# An antibody Fv against integrin alpha-X

The surface of integrin alpha-X covered by this antibody Fv comprised an amino-terminal strand and the loop after it, one face of a helix, and a strand near the carboxyl terminus. All structures and outcomes here were predicted by a model, and none was measured.

Target sequence: MKKINFFPRTKSEAMEIANEYIASKDGLAYDMDMSVDEAKANAKIVCKNLTLTVTCDGESPLKLYYKYED

Starting Fv: VH: EVQLQQSGPGLVKPSQTLSLTCAISGDSVSKSWVAWNWIRQSPSRGLEWLGRTLYRKSWQNDYAVSVKSRITINPDTSKNQFSLQLNSVTPEDTAVYYCARIGGVFDDDDVPYGLGVWGQGTMVTVSS VL: QAVVTQPASVSGSPGQSITISCTGTSSYPLDDDLISWYQQHPGKAPKLIIYEASKRPSGISYRFSGSKSGNTASLTISGLQAEDEANYYCSSLGRDISFGGGTKVTVL

Modelled complex:
Amino acid sequence: MKKINFFPRTKSEAMEIANEYIASKDGLAYDMDMSVDEAKANAKIVCKNLTLTVTCDGESPLKLYYKYED
Amino acid sequence: EVQLQQSGPGLVKPSQTLSLTCAISGDSVSKSWVAWNWIRQSPSRGLEWLGRTLYRKSWQNDYAVSVKSRITINPDTSKNQFSLQLNSVTPEDTAVYYCARIGGVFDDDDVPYGLGVWGQGTMVTVSS
Amino acid sequence: QAVVTQPASVSGSPGQSITISCTGTSSYPLDDDLISWYQQHPGKAPKLIIYEASKRPSGISYRFSGSKSGNTASLTISGLQAEDEANYYCSSLGRDISFGGGTKVTVL
Repeated sequence: MKKINFFPRTKSEAMEIANEYIASKDGLAYDMDMSVDEAKANAKIVCKNLTLTVTCDGESPLKLYYKYED
Repeated sequence: EVQLQQSGPGLVKPSQTLSLTCAISGDSVSKSWVAWNWIRQSPSRGLEWLGRTLYRKSWQNDYAVSVKSRITINPDTSKNQFSLQLNSVTPEDTAVYYCARIGGVFDDDDVPYGLGVWGQGTMVTVSS
Repeated sequence: QAVVTQPASVSGSPGQSITISCTGTSSYPLDDDLISWYQQHPGKAPKLIIYEASKRPSGISYRFSGSKSGNTASLTISGLQAEDEANYYCSSLGRDISFGGGTKVTVL
């Protein structure tokens, strides 16, 4: 399941959301059908062009559009 | 099952404030990352998103540029509802107004990422 | 801001398939994750029929299907029926929500 959030205003806020997503049992681990420890170990966060993407095992289950660099 | 019930007057005079309310059942207005939207529809402009409110750590509001100077959307946790106020209305604000819900990050299993729940609509006419 | 473009009308006979296009711009290309489609009968609120370009919410007939190729999303209605006569809107759910101008589907 892809989860898209269009609410963060800054890169820092987008990063907070991404870290919560990676740490939650109902977030990345749930979406990738893996344990929380596996999700934390395999997640990558990429920020580029006001867009944050979380990737894991070749999938990109979270993409966030933020408004401002900070 | 989430349902949205709208209320508010259907006739507003020019220069006055349009006020509408959307009552929520089956969900909480303060559920994290759920966006509560106002949208309007007229024959000349079609569907037009006006803005949203959502709760994450604090209330966050975003408004369409076209109405940003005149619009306020307020959540009310005690009544489990959210409101639209549009100031200084003109006949160009005549439309059917809808409230609608989008689920957010950490929403439960397989909730569609779209405007999946709509209120019944409120026809608002701005006329002398 | 994002703009999405639809044809004004599409028609078909009962039992046929029709397709409605939704095209982004070069400045705001379509993103599969953000594309949704709505059906609206006269006097009623819009109803979500497709989200994330190709997914159907529970209760939506598989006669409705969505796809995207390049910068154009498509809604296909197969086995066209009289009750499919309605207005159809595509939407991009980015930072601001945008709607296409709508497509009136006529069943001949």

Numbering runs sequentially along each chain rather than by an antibody scheme. Binder residues are marked heavy or light, and unmarked residues belong to the target.

The target offered nonpolar side chains at Ile4, Phe7, Ile17 and Tyr65, acidic ones at Glu16 and Glu20, and basic ones at Arg9, Lys63 and Lys67. Each trial modified the incumbent, the best design so far, and was compared with it.

## CDR-H3 and CDR-L1 along the strands

Trial 1 combined heavy Ile102Thr, heavy Phe106Asp and light Asp33Gly. Heavy Ile102 had no steady contact, heavy Phe106 lay against Tyr21, and light Asp33 touched Ile4 and formed a salt bridge with Lys63. Under these substitutions, the interface was predicted to become weaker. No reliable pose emerged. Removing an aromatic ring and a charge pair could each have contributed.

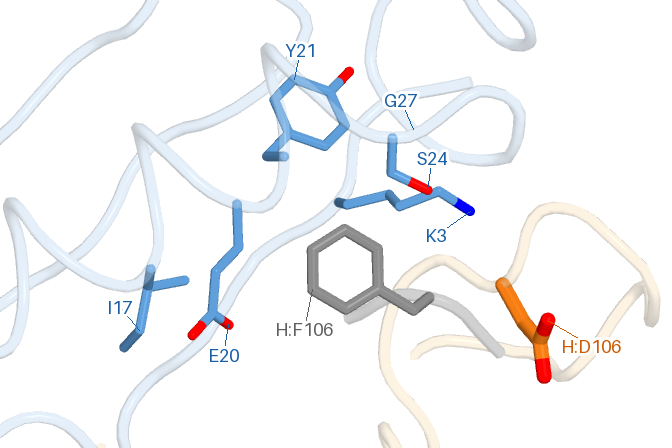
Heavy Phe106Asp near Tyr21, laid onto the earlier pose, with the old side chain gray, the new one orange and target residues blue. Throughout, dashed lines are the polar contacts of just the one model drawn; some don't hold up in repeat predictions, and the text doesn't count them.

Trial 2 paired heavy Asp107Glu, at a residue that grazed Lys3, with light Leu34Asp, at one that rested on Tyr65. The computed result for binding was a loss relative to the incumbent. The variant could not be placed with confidence, perhaps because a carboxylate is a poor replacement for leucine against an aromatic ring.

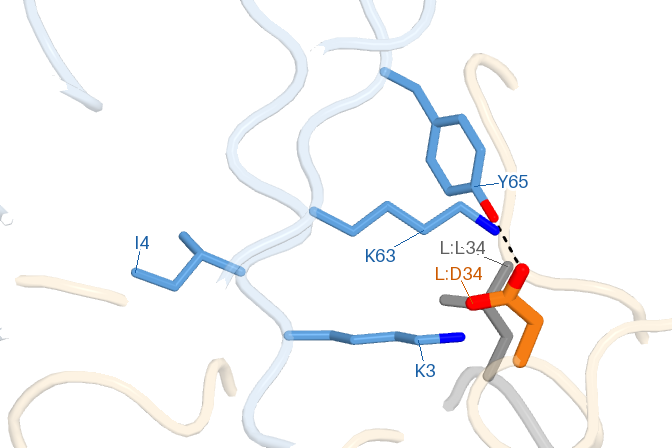
Light Leu34Asp near Lys63 and Tyr65.

Trial 3 introduced heavy Asn61Gln and light Leu34Pro. The asparagine's backbone hydrogen-bonded to Arg9, while the leucine lay on Tyr65. With this pair, the binder was expected to bind less tightly. Its pose was again uncertain. Glutamine can keep a backbone hydrogen bond, so suspicion fell more on proline, which shortens the side chain and constrains the loop.

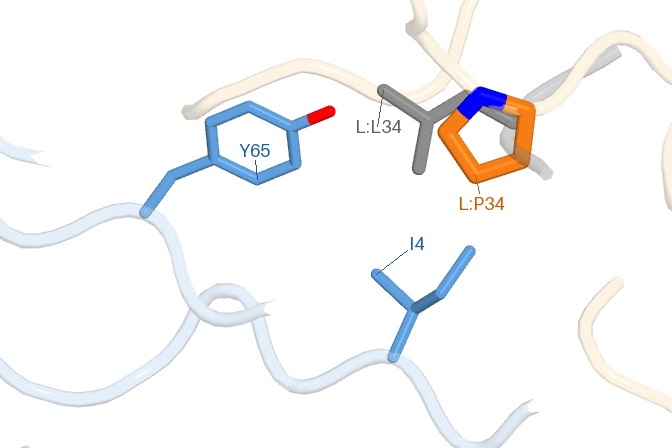
Light Leu34Pro near Ile4 and Tyr65, laid onto the earlier pose.

## The loops around Phe7

Trial 4 made heavy Trp33Phe, heavy Arg52Gln and light Asp33Glu. Heavy Trp33 covered Phe7 and Ile17, heavy Arg52 leaned on Phe7, and light Asp33 met Ile4 and Lys63. Their predicted effect was to weaken binding. No dependable pose was found. Shrinking two of Phe7's neighbors may have left its ring poorly covered.

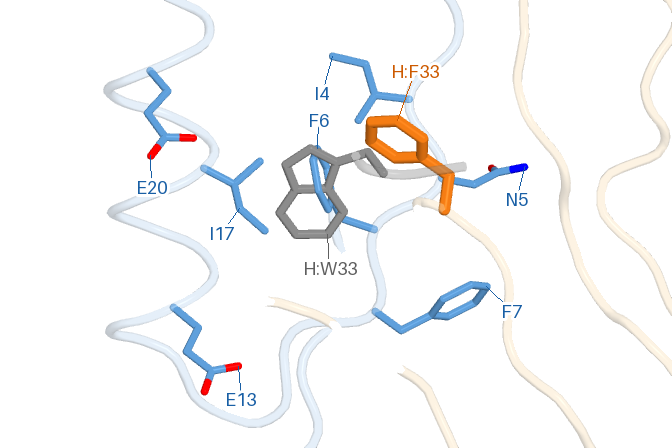
Heavy Trp33Phe near Phe7 and Ile17.

Trial 5 brought in heavy Gly104Asn, heavy Val111Ala and light Ile97Val, all at residues without steady target contacts. The substitutions improved predicted binding and were carried forward. The new side chains made no steady contacts either, but light Asp33 gained packing against Lys63, and light Glu52 against Ile4. The benefit was probably indirect, perhaps through altered loop shape.

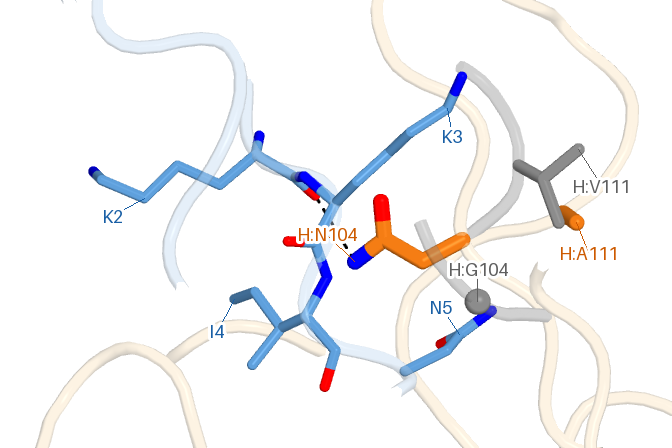
Heavy Gly104Asn and Val111Ala near Lys2 to Asn5, with the old binder laid onto the new pose.

Trial 6 combined heavy Phe106Tyr and light Arg95Tyr. The phenylalanine now only brushed Lys3 and Tyr21, and the arginine hydrogen-bonded to the backbone at Pro8 and Tyr65. Against the incumbent, the modelled interface was stronger, and both substitutions were kept.

Light Tyr95 settled against Phe7, Arg9, Tyr66 and Lys67, whereas heavy Tyr106 just reached the target's Asp31. The packing gained in trial 5 disappeared, as did that of heavy Trp33 on Ile17. The broad contact of light Tyr95 may have outweighed these losses, although neither tyrosine was tested alone.

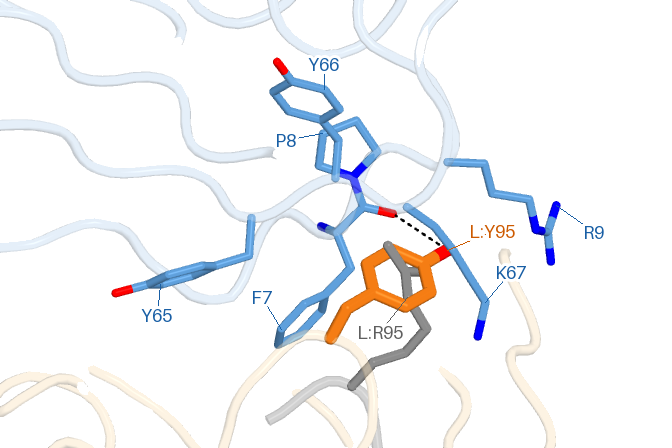
Light Arg95Tyr among Phe7, Arg9, Tyr66 and Lys67.

## CDR-H2 and the helix

Trial 7 made heavy Arg52Leu and heavy Arg56Gln. Heavy Arg52 lay on Phe7, while heavy Arg56 covered Phe6 and Ile17 and formed salt bridges with Glu16 and Glu20. Under this pair, the interface was predicted to become much weaker. No pose was trustworthy. Arginine offers both a long packing surface and a positive tip, and glutamine probably could not match that against a partly nonpolar, partly acidic helix.

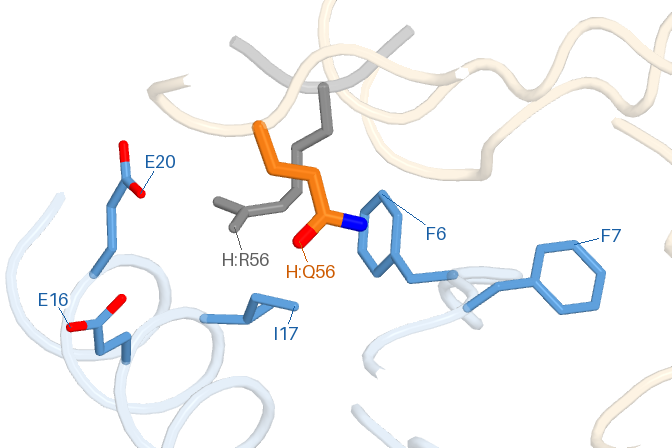
Heavy Arg56Gln near Phe6, Glu16, Ile17 and Glu20.

Trial 8 combined heavy Arg52Asn, Lys57Met and Tyr113Gln. The arginine touched Phe7, the lysine paired with Glu16 and Glu20, and the tyrosine skimmed Asn5 and Phe7. The computed result for binding was a large loss relative to the incumbent.

The pose shifted. Heavy Asn52 still touched Phe7 and heavy Gln113 met Lys3, but heavy Met57 merely rested on Glu20. Heavy Arg56 lost its bridge to Glu16, and the hydrogen bonds from heavy Gln60 to Phe7 and heavy Asn61 to Arg9 broke. Heavy Trp33 regained Ile17 and light Asp96 paired with Arg9, but these gains apparently could not offset the lost polar contacts.

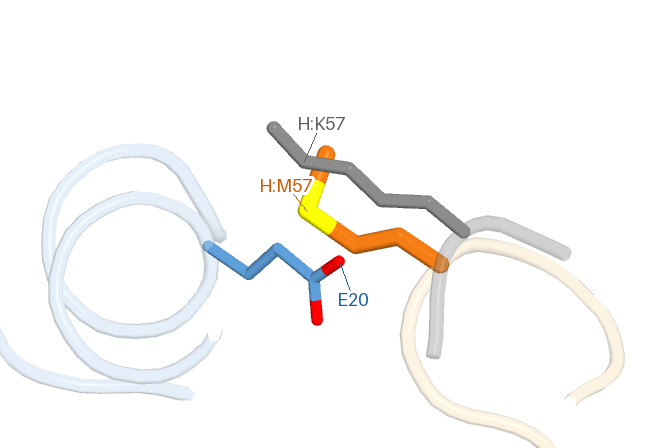
Heavy Lys57Met beside Glu20, with the old binder laid onto the new pose.

## CDR-L3 and the surrounding loops

Trial 9 introduced heavy Trp33Tyr, light Leu34Phe and light Tyr95Val. The tryptophan now lay on Lys3 and Phe6, the leucine on Tyr65, and the tyrosine on Phe7, Arg9, Tyr66 and Lys67. The binder was expected to bind far less tightly. It had no reliable pose. Valine probably lacked the reach to span its site, though three packing residues had changed at once.

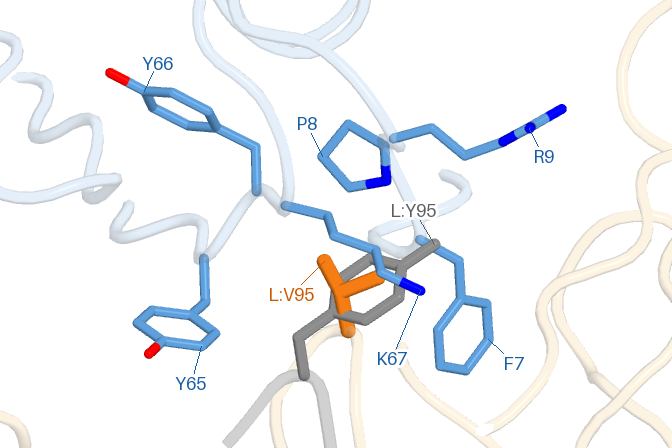
Light Tyr95Val near Phe7, Arg9, Tyr66 and Lys67.

Trial 10 made heavy Arg56His, light Leu34Pro and light Tyr95Phe, altering the contacts with the helix, with Tyr65, and with the site between Phe7 and Lys67, respectively. Their predicted effect was to weaken binding greatly. The pose was unresolved. Phenylalanine preserved the ring, so the likelier causes were the proline and the short, mostly uncharged histidine facing Glu16 and Glu20.

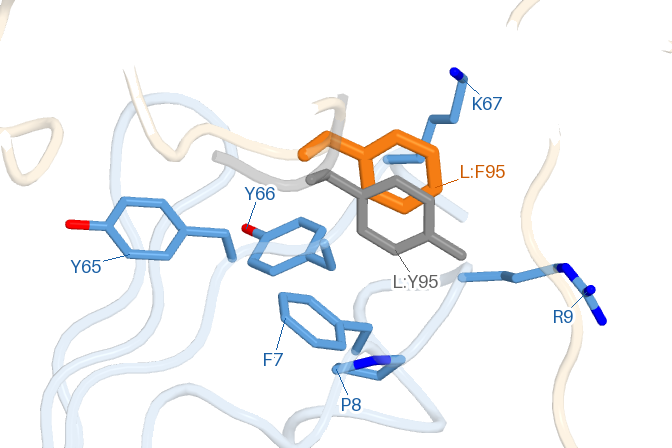
Light Tyr95Phe near Phe7 and Lys67, laid onto the earlier pose.

Trial 11 paired heavy Trp59Phe in CDR-H2 with heavy Gly116His in CDR-H3. Neither original residue touched the target steadily. The pair greatly improved predicted binding and entered the incumbent. Both positions stayed out of steady contact, while heavy Trp33 gained Leu62 and light Asp96 lost a salt bridge with Lys67. These small changes did not explain so large an effect.

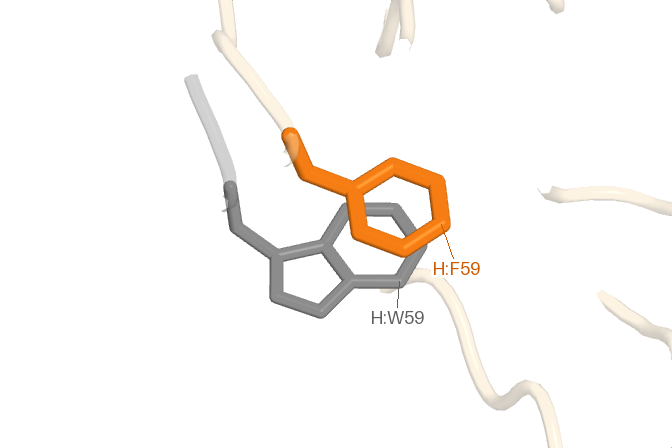
Heavy Trp59Phe, with no target residue close enough to be drawn.

Trial 12 combined heavy Ala35Ser, light Leu93Ile and light Tyr95Arg. The alanine had no steady contact, the leucine grazed Phe7, and the tyrosine now spanned Phe7 to Arg9 and Tyr65 to Lys67. Against the incumbent, the modelled interface was much weaker. Light Arg95 kept only the Tyr65 to Lys67 side, light Ile93 left Phe7, and heavy Gln60 lost its hydrogen bond to the Phe7 backbone. A looser hold on that loop was a plausible cause.

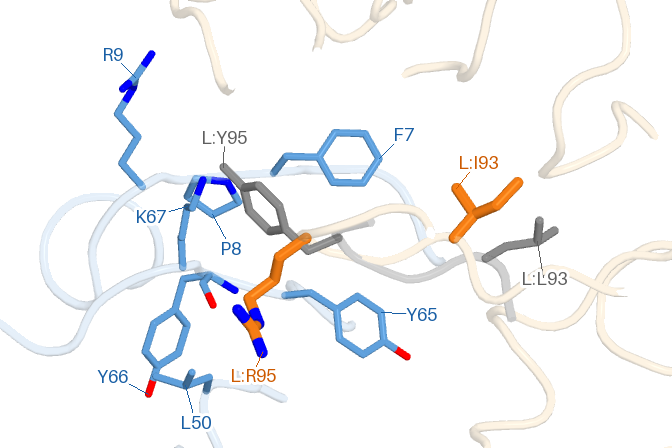
Light Tyr95Arg and Leu93Ile near Phe7 to Arg9 and Tyr65 to Lys67.

Trial 13 joined light Tyr95Arg, at the same broad contact, to heavy Gly103Asn and Asn104Gly. The glycine had no steady contact, and the asparagine brushed Lys2 to Ile4. Under these substitutions, the interface was predicted to become far weaker.

Light Arg95 retained only Lys67, and heavy Gly104 skimmed Lys3 to Phe6. Heavy Val105 gained Lys2 and Ile4, and light Asp33 gained Lys3, but heavy Trp33 lost Phe6 and Leu62 and heavy Arg52 lost Phe7. Central packing seemed to have been traded for less useful contacts at the edge.

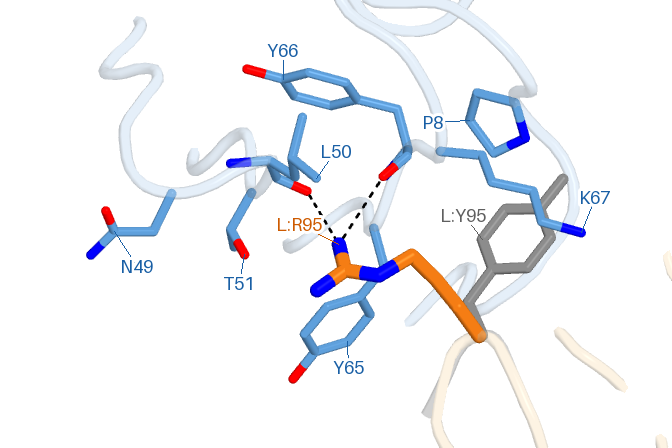
Light Tyr95Arg near Pro8, Tyr65, Tyr66 and Lys67.

Trial 14 applied only heavy Asn104Gly and light Tyr95Arg to those same contacts. The computed result for binding was again a large loss. Light Arg95 lay on Phe7 alone, heavy Trp33 lost Leu62, and heavy Gln60 lost its bond to Phe7. The loss therefore did not require heavy Gly103Asn, and may have reflected thinner packing or a more flexible CDR-H3.

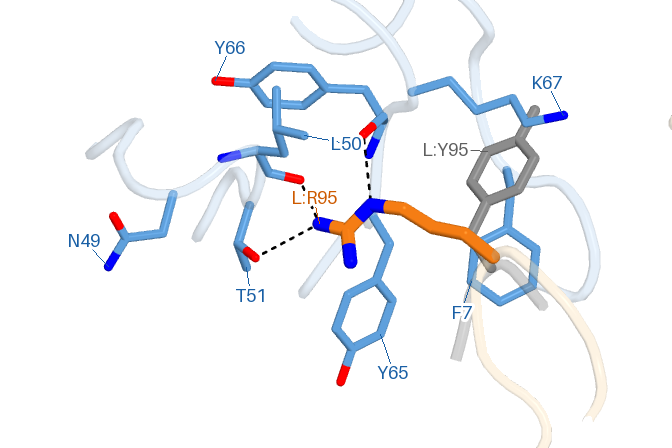
Light Tyr95Arg near Phe7, Tyr65 and Lys67.

Trial 15 paired light Leu93Ile, at the marginal Phe7 contact, with light Tyr95Arg. The binder was expected to bind much less tightly. Light Arg95 only hydrogen-bonded to the Pro8 backbone, and although light Asp31 gained packing on Tyr65, light Ile93 and heavy Gln60 both let go of Phe7. The pattern resembled trial 12, so heavy Ala35Ser was not needed for the loss.

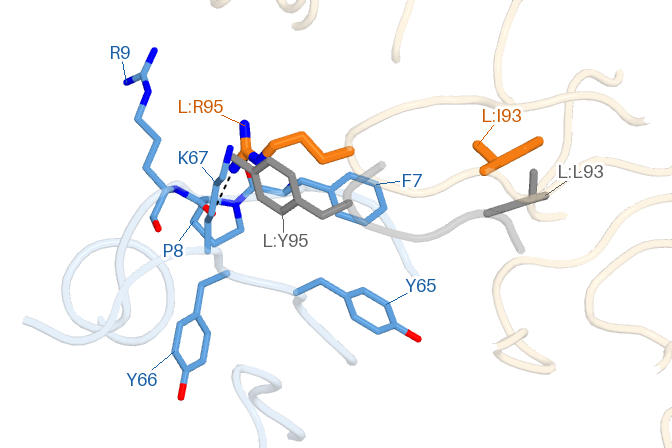
Light Tyr95Arg and Leu93Ile near Phe7, Pro8 and Tyr65.

Trial 16 combined light Tyr95Arg with heavy Ser58Thr and heavy Gly103Asp. The tyrosine spanned its broad site, and neither heavy residue had a steady contact. Their predicted effect was to strengthen binding, and all three were kept.

Light Arg95 hydrogen-bonded to the backbone of Phe7 and Pro8 and lay against Phe7 and Arg9, despite the like charge of Arg9. Heavy Thr58 and Asp103 made no steady contact, and heavy Trp33 lost Leu62. However, heavy Asn104 gained a backbone-to-backbone hydrogen bond with Asn5, and heavy Val105 packed against Lys2 and Ile4. Arginine's value at light 95 thus seemed to depend on its partners, which may have helped seat CDR-H3 along the strand.

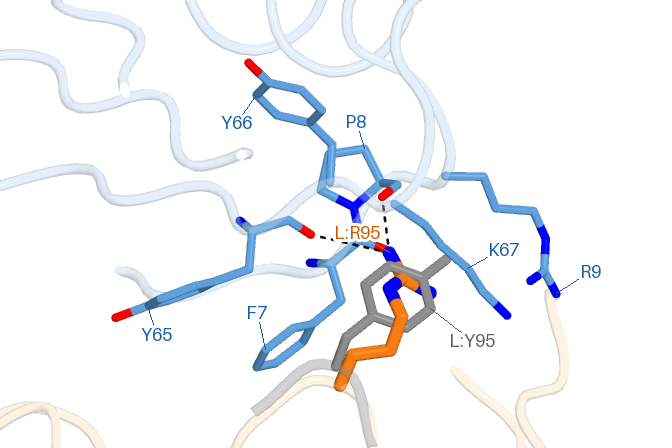
Light Tyr95Arg beside Phe7, Pro8 and Arg9.

## CDR-H3 at the amino terminus

Trial 17 made heavy Val105Ile and heavy Asp107Gln. The valine rested on Lys2 and Ile4, while the aspartate touched Lys2 and hydrogen-bonded to the Met1 backbone. The pair greatly weakened predicted binding. Heavy Ile105 only grazed Lys2 and Lys3, and heavy Gln107 touched Met1 without the hydrogen bond. Larger side chains may have fitted poorly here, and glutamine also removed a negative charge beside a basic segment.

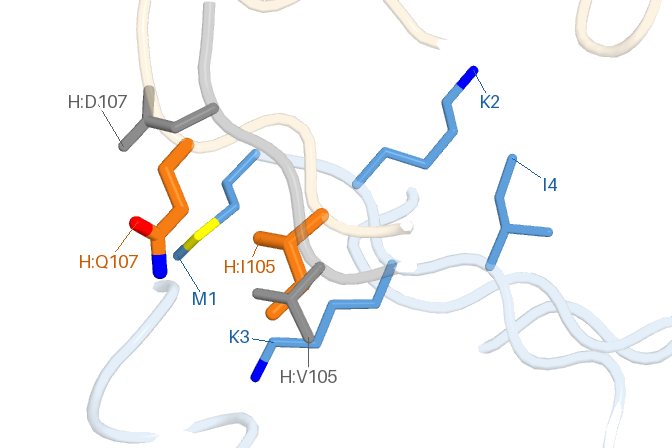
Heavy Val105Ile and Asp107Gln beside Met1 to Ile4.

## What the target wants

The design from trial 16 was the best overall, with a confidently modelled interface and far stronger predicted binding than the starting Fv.

Final Fv: VH: EVQLQQSGPGLVKPSQTLSLTCAISGDSVSKSWVAWNWIRQSPSRGLEWLGRTLYRKTFQNDYAVSVKSRITINPDTSKNQFSLQLNSVTPEDTAVYYCARIDNVYDDDDAPYGLHVWGQGTMVTVSS VL: QAVVTQPASVSGSPGQSITISCTGTSSYPLDDDLISWYQQHPGKAPKLIIYEASKRPSGISYRFSGSKSGNTASLTISGLQAEDEANYYCSSLGRDVSFGGGTKVTVL

It carried heavy Ser58Thr, Trp59Phe, Gly103Asp, Gly104Asn, Phe106Tyr, Val111Ala and Gly116His, together with light Ile97Val. Light position 95 had returned to arginine.

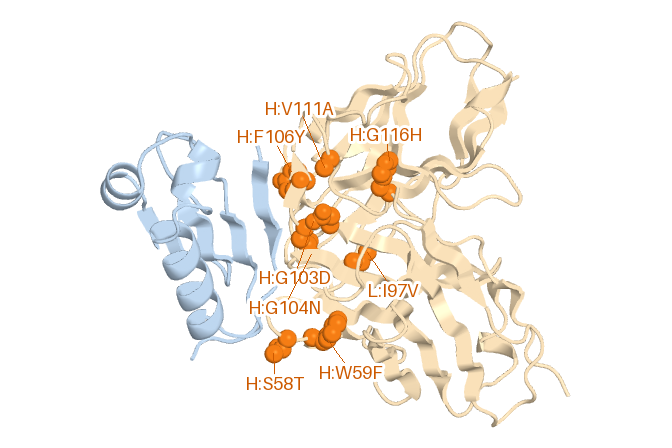
The final complex, with the target pale blue, the binder pale orange and side chains that differ from the start as orange spheres.

Because substitutions came in groups, the preferences at single positions remained inferences. The predictions favored a large aromatic residue, heavy Trp33, over Ile4, Phe6 and Ile17, and long basic side chains at heavy 56 and 57 facing Glu20. Acidic residues complemented the target's basic ones: heavy Asp62 met Arg9, light Asp31 and Asp33 met Lys63, and light Glu52 met Lys3.

Along the amino-terminal strand, the predictions favored backbone pairing by heavy Asn104 and Tyr106 with Asn5 and Lys3, compact valine at heavy 105, and aspartate at heavy 107. Tyr65 was best served by leucine at light 34. Light 95 suited a large side chain engaging Phe7 to Arg9, either tyrosine or, with suitable partners, arginine.

The predictions disfavored combinations that shrank heavy Trp33 or Arg52, neutralized heavy Arg56 or Lys57, replaced light Leu34, or enlarged heavy Val105 and Asp107.